Biochemist: This site on the pilus assembly protein PilP, from Rhodobacterales, mixes greasy and polar side chains across several strands and a loop. How does a nanobody cover the first kind without burying the second unpaired?

The target is: MTTDTPTNVAASATMPDMLSLQNLAVIGVMMGQDAPAALIRSRRGDIARVTTGETAFGVTISAIDAAQVVLTDRAGTQHVLMVPGR

The starting nanobody is: QVQLVESGGGSAQPGGSLRLSCAVSGSTSNVAIVGWFRQAPGKQRELVARIIIGFSMTNYADSVKGRFTISRDNGWNTVYLQSNSLKPEDSAVYYCNVAPAALTLDEAEDYWGQGTQVTVSS

Folding the sequences together gives this model.
């Protein structure tokens, strides 16, 4: 949802919450015998390791494979991010 | 530069069926999500059905579960919405929506068709 900072809310009257400003990217996936996991990086450089069903940076990971990761945002909108090539 | 052409709309009786088609052309190599949305006059646009191509994952609005089926052609980039057991409340303009895969969330973009009218008589 929105941040606690009033400045972000005021400056983004027509924009989504702070999530859209994080410029999320997948930097890698782990595909092994265990459940797949993705490494997600925010614009600020924060990194989270998430499996399917987990939430990081305001998005929920809905699916992971070697090429793509499916994200669902708070509005229920789904996005597909590419996994960096080899 | 993706182009979408919807077809298959029209009039139906209650309980009838229509099959909507969305032909996707242009720069289609990274198309990842295809969805159908609808909007009745004076209402907000709502998701009807969505397919995530790389995972063959589908989602349906509760109001259409068991009646509508989204599917795709193995050859060309055409996505179908088979709309069975139609009700007057299904009357709306139906829009196809395409979202390609992106490198970052900021680069995500959607493409929309012009819409096709579905009218179910009351």
């Amino acid at each position: 949802m929105t941040t606690d900072t009033p400045t972000n809310v005021a400056a983004s009257a027509t924009m989504p919450d702070m999530l859209s400003l994080q410029n999320l990217a997948v930097i890698g996936v782990m595909m092994g015998q265990d459940a797949p996991a993705a490494l997600i990086r925010s614009r600020r450089g924060d990194i989270a390791r998430v499996t399917t069903g987990e939430t990081a940076f305001g998005v929920t990971i809905s699916a992971i494979d070697a090429a793509q990761v499916v994200l669902t945002d708070r509005a229920g909108t789904q996005h597909v991010l590419m996994v960096p090539g080899r | 530069q993706v182009q979408l052409v919807e077809s298959g709309g029209g009039s139906a009786q209650p309980g009838g069926s229509l099959r909507l088609s969305c032909a996707v052309s242009g720069s289609t190599s990274n198309v990842a999500i295809v969805g159908w949305f609808r909007q009745a006059p004076g209402k907000q646009r709502e998701l009807v059905a969505r397919i995530i191509i790389g995972f063959s994952m589908t989602n349906y609005a509760d109001s259409v579960k068991g009646r509508f089926t989204i599917s795709r052609d193995n050859g060309w980039n055409t996505v179908y919405l088979q709309s069975n057991s139609l009700k007057p409340e299904d009357s709306a303009v139906y829009y196809c929506n395409v979202a390609p895969a992106a490198l970052t969330l900021d680069e995500a973009e959607d493409y929309w068709g012009q819409g096709t009218q579905v009218t179910v008589s009351s």

Structural biologist: Mutations let us explore that, though these structures and binding effects are model predictions, and experiments might disagree. Numbering runs sequentially along each chain. Mutated residues are always the binder's, the residues they contact are the target's, and each variant is built on and compared with the incumbent, the best design so far.

Biochemist: M57 in CDR2 rests on target A63. L105 in CDR3 touches L24 and H79 and pairs its backbone with L24. Which way does binding move with M57->F/L105->F?

Structural biologist: Sharply downward, in the prediction, with no reliable pose. The rings may be too bulky, but neither can be blamed alone.

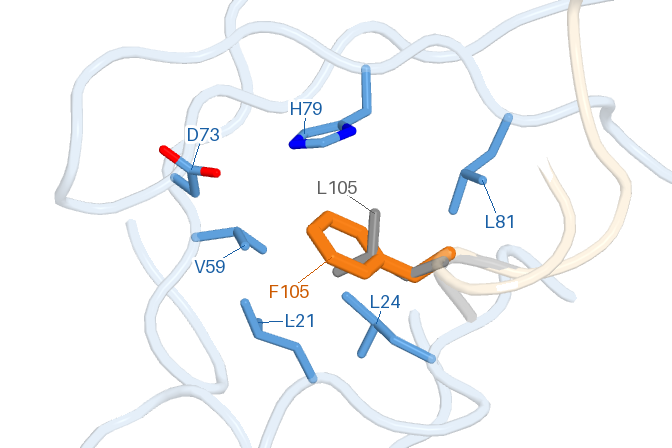
L105->F near target L24, V59, H79 and L81, with the old side chain gray, the new one orange and target residues blue. These views use one predicted model apiece and draw its polar contacts as dashes; the discussion ignores those that don't recur across predictions.

Biochemist: In CDR2, R50 hydrogen-bonds to Q78, while F55 covers A63, I64, D65, Q68 and V70. What does R50->L/F55->N do to affinity?

Structural biologist: Predicted affinity collapses, and the model cannot place the binder confidently. Losing a hydrogen-bond donor and a broad nonpolar surface together is a plausible cause.

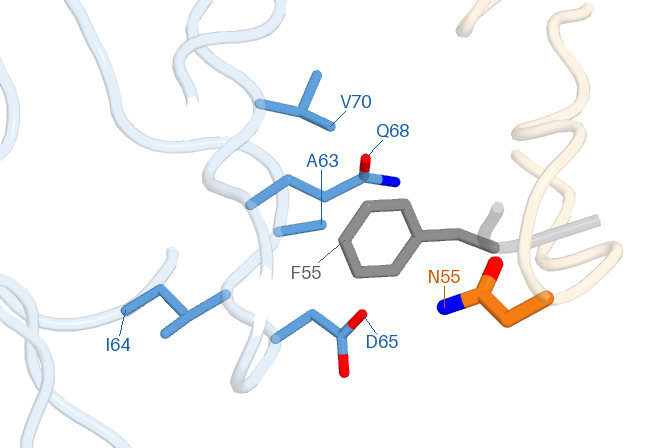
F55->N beside target A63, I64, D65, Q68 and V70.

Biochemist: Does F55->L/A108->N hurt or help? It replaces that same ring, plus a CDR3 alanine that grazes H79.

Structural biologist: It hurts predicted binding badly, again without a trustworthy pose. Leucine may cover the patch too poorly, though N108 could contribute.

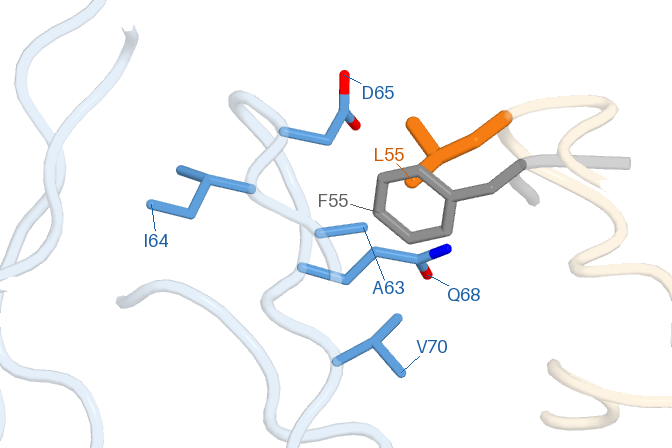
F55->L beside target A63, D65, Q68 and V70.

Biochemist: Would F55->M alone, on that patch, bind less well than the incumbent?

Structural biologist: Yes, it is predicted to. Methionine reaches the same residues, so the contacts don't explain the loss. Perhaps a flat, rigid ring fits better than a flexible chain.

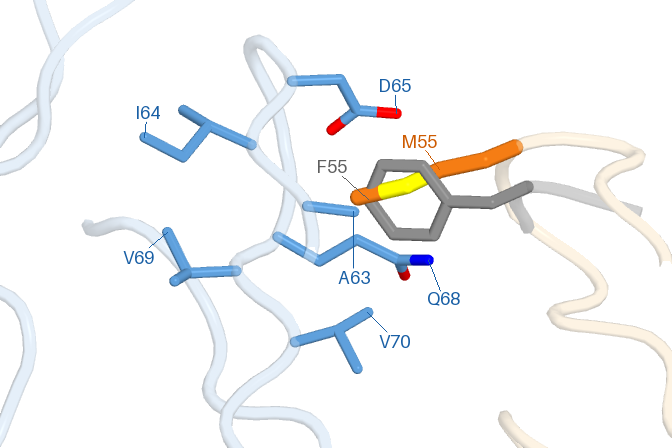
F55->M against target A63, I64, D65, Q68 and V70.

Biochemist: A102 in CDR3 makes backbone hydrogen bonds with V80 and M82. If A102->I is the only difference, does binding stay the same?

Structural biologist: No, computed binding increases, and this becomes the incumbent. Isoleucine keeps the backbone pairing and adds packing on L81; its branched side chain also suits a strand-like conformation. That apparently outweighs losing A101's contact with V80 and T104's hydrogen bond to N23.

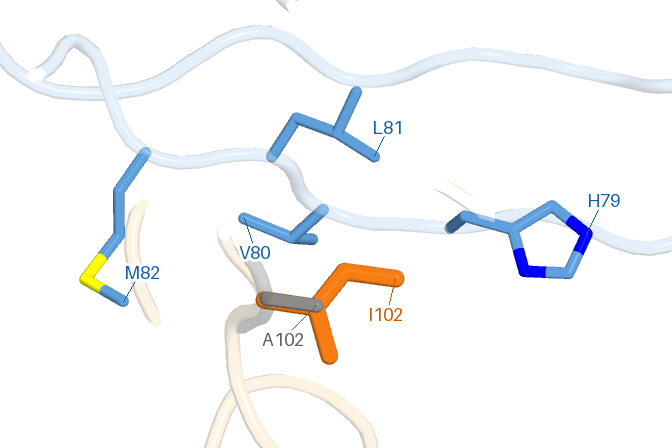
A102->I along target H79, V80, L81 and M82.

Biochemist: T104 still touches N23, and E109, also in CDR3, has no steady contact. Where does T104->Y/E109->D take binding?

Structural biologist: Upward, by prediction, so both mutations carry forward. Y104 spreads across Q22, N23 and A25, and binder L105 gains a backbone hydrogen bond to N23, although D106 stops packing there. D109 makes no steady contact, so the tyrosine is the likelier cause, but nothing isolates it.

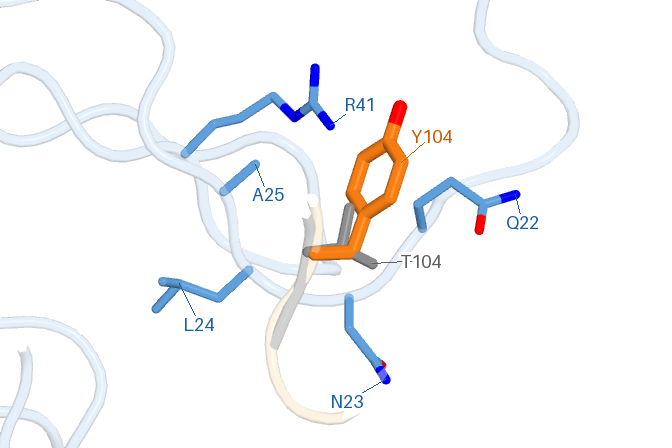
T104->Y near target Q22, N23, L24 and A25.

Biochemist: I52 in CDR2 sits on V70 and Q78, and Y104 on that loop. How does I52->V/Y104->N affect affinity?

Structural biologist: Modelled affinity decreases. V52 only brushes the target, N104 keeps just N23, and L105's new hydrogen bond goes. Neighbouring binder residues pick up contacts, but these seem not to compensate for two smaller side chains.

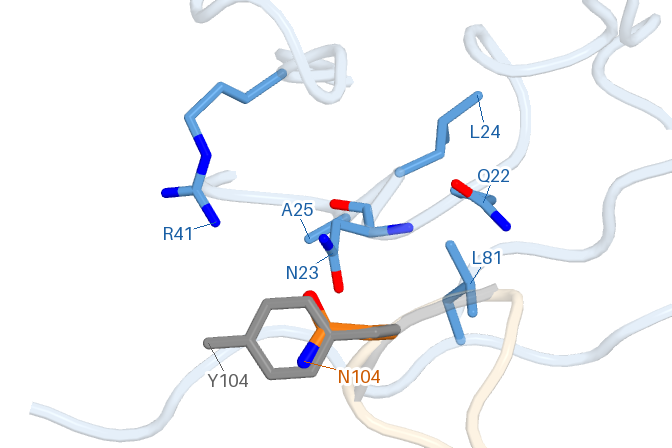
Y104->N near target Q22, N23, L24 and A25.

Biochemist: Is I52->Q, at that spot between V70 and Q78, a help or a hindrance?

Structural biologist: A large hindrance to predicted binding. Glutamine hydrogen-bonds to Q78 but gives up the packing, and binder I33 loses H79. An amide is probably a poor neighbour for nonpolar V70.

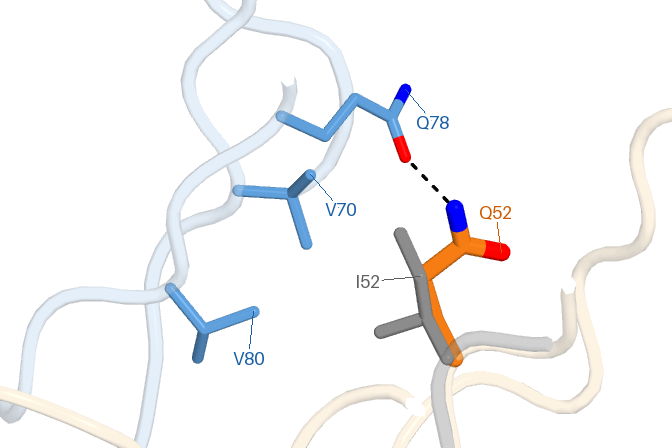
I52->Q beside target V70, Q78 and V80.

Biochemist: M57 now only skims S62, A63 and Q78. Would M57->R bind less well than the incumbent?

Structural biologist: Yes, the model expects weaker binding. Arginine hydrogen-bonds to the S62 backbone and packs on A63, while I52 loses Q78. The new bond may not repay the cost of stripping water from a charge.

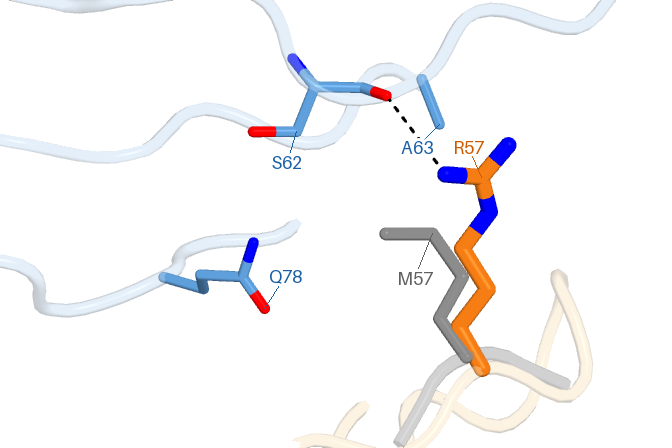
M57->R near target S62, A63 and Q78.

Biochemist: I102 packs on L81, and Y104 on Q22, N23 and A25. Does binding remain the same with I102->A/Y104->S?

Structural biologist: No, it falls steeply in the prediction. The backbone pairing at 102 survives, but the L81 contact goes, serine reaches only N23, and L105 loses its bond to N23. Backbone pairing seems to need side-chain packing around it.

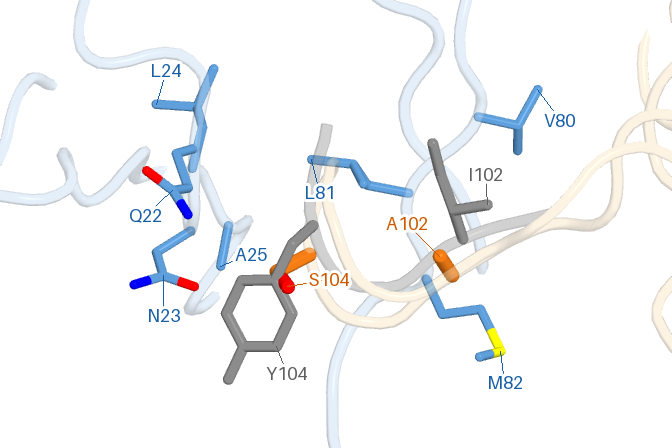
I102->A/Y104->S with target Q22, N23, A25, V80, L81 and M82.

Biochemist: I33 in CDR1 lies against H79 and V80. In which direction does I33->G move binding?

Structural biologist: Downward, as computed. Glycine makes no steady contact, I52 trades V70 for V80, and R50 stops packing on Q78. I33 may therefore also brace its CDR2 neighbours.

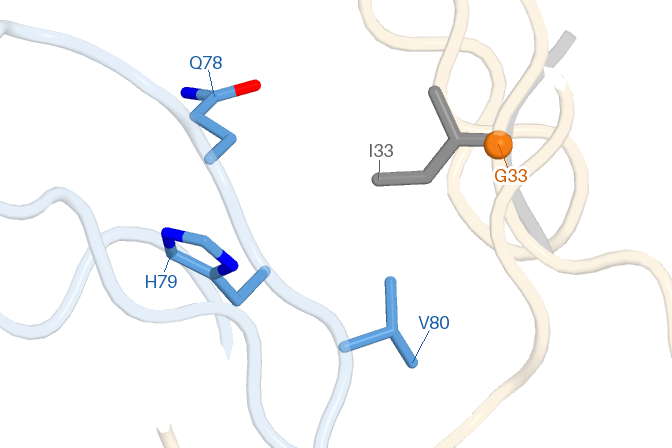
I33->G beside target Q78, H79 and V80.

Biochemist: What is the effect of I33->A/R50->Y? Besides I33's contacts, R50 now hydrogen-bonds to both Q78 and the G76 backbone.

Structural biologist: Predicted affinity decreases greatly. A33 has no steady hold on the target. Y50 bonds to Q78's side chain and backbone but loses G76. The gap at 33 probably matters, though the tyrosine's share is unknown.

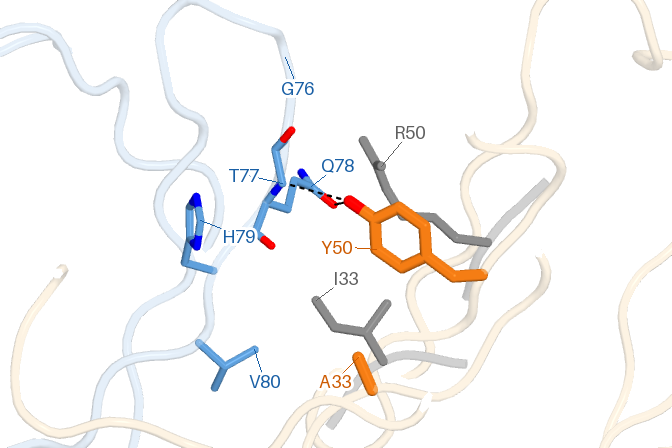
I33->A/R50->Y near target G76, Q78, H79 and V80.

Biochemist: Back at V70 and Q78, does I52->F hurt or help?

Structural biologist: It hurts, according to the model. The ring keeps both contacts and adds V80, yet I33 loses H79. Extra bulk may disturb the neighbouring packing.

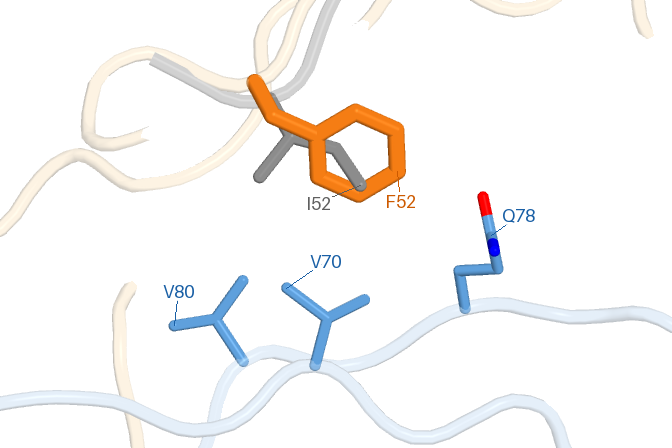
I52->F against target V70, Q78 and V80.

Biochemist: A101 and L103 in CDR3 both touch M82. Would A101->L/L103->R bind less well than the incumbent?

Structural biologist: No, it is predicted to bind better and takes over as incumbent. L101 reaches Q68, V80, L81 and M82, while R103 keeps M82. Elsewhere, I33 trades H79 for Q78, I52 loses Q78, and M57 settles on A63. Leucine filling nonpolar space is the likely gain, but the mutations aren't separated.

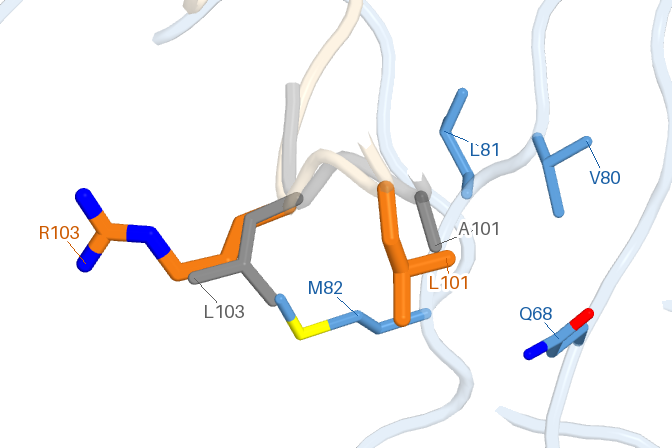
A101->L/L103->R beside target Q68, V80, L81 and M82.

Biochemist: I52 now packs only on V70, and D106 in CDR3 hydrogen-bonds to N23. Does I52->F/D106->G leave binding unchanged?

Structural biologist: No, expected binding decreases. F52 touches V70 and Q78, but G106 has no steady contact. Phenylalanine was already unfavourable alone, so the cost of the lost hydrogen bond is unclear.

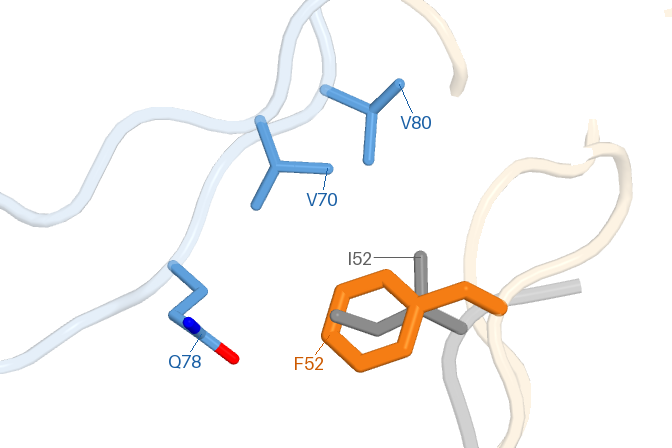
I52->F near target V70, Q78 and V80.

Biochemist: R103 rests on M82, and Y104 on Q22 and N23. Which way does R103->F/Y104->S go?

Structural biologist: Far downward, in the prediction. F103 leaves M82 and merely grazes A25, L81 and P84. S104 touches N23 and A25, but L105's bond to N23 disappears, as it did whenever tyrosine was replaced. The ring may help position that backbone.

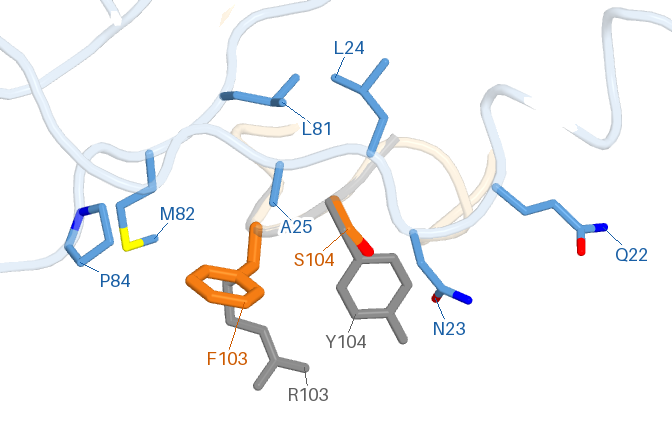
R103->F/Y104->S near target Q22, N23, A25, L81, M82 and P84.

Biochemist: I33 packs on Q78 and V80, and M57 on A63. What happens to affinity with I33->N/M57->E?

Structural biologist: Predicted affinity drops sharply, and no dependable pose emerges. Both mutations put polar groups against nonpolar partners, which may be the trouble.

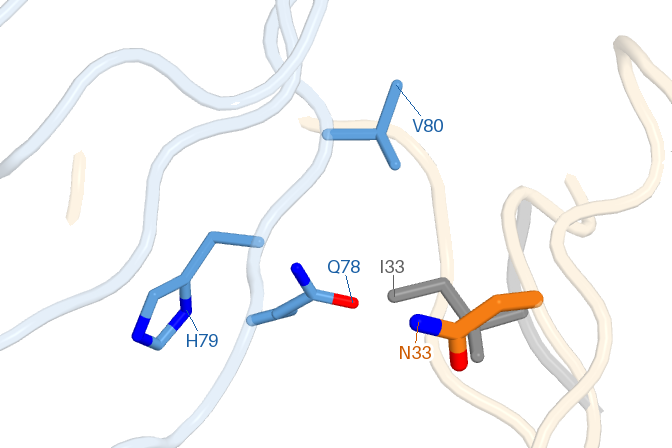
I33->N laid onto the earlier design's pose, beside target Q78, H79 and V80.

Biochemist: Which design comes out best overall?

Structural biologist: The one carrying A101->L/A102->I/L103->R/T104->Y/E109->D, all in CDR3. It is predicted to bind far better than the start, with a confidently modelled interface.

Its sequence is: QVQLVESGGGSAQPGGSLRLSCAVSGSTSNVAIVGWFRQAPGKQRELVARIIIGFSMTNYADSVKGRFTISRDNGWNTVYLQSNSLKPEDSAVYYCNVAPLIRYLDEADDYWGQGTQVTVSS

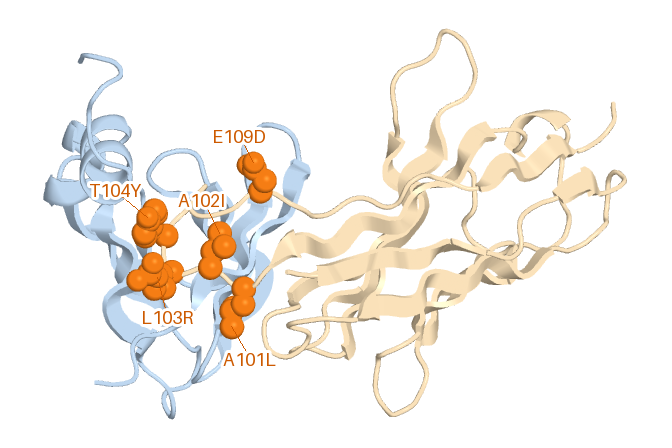
The whole final complex, with the target pale blue, the binder pale orange and side chains that differ from the start as orange spheres.

Biochemist: So what does this target want from a binder?

Structural biologist: The predictions favor a CDR3 that pairs its backbone with target V80, M82 and L24, backed by sizeable aliphatic side chains at binder 101, 102 and 105. They favor tyrosine at 104 over the target's Q22 and N23, phenylalanine at 55 over the patch around A63 and V70, and isoleucines at 33 and 52 against V80 and V70. Binder R50 and D106 supply hydrogen bonds to Q78 and N23, though neither is tested alone.

They disfavor shrinking those packing residues, enlarging 52 to a ring, or swapping the nonpolar side chains at 52 and 57 for polar ones, even when a new hydrogen bond forms.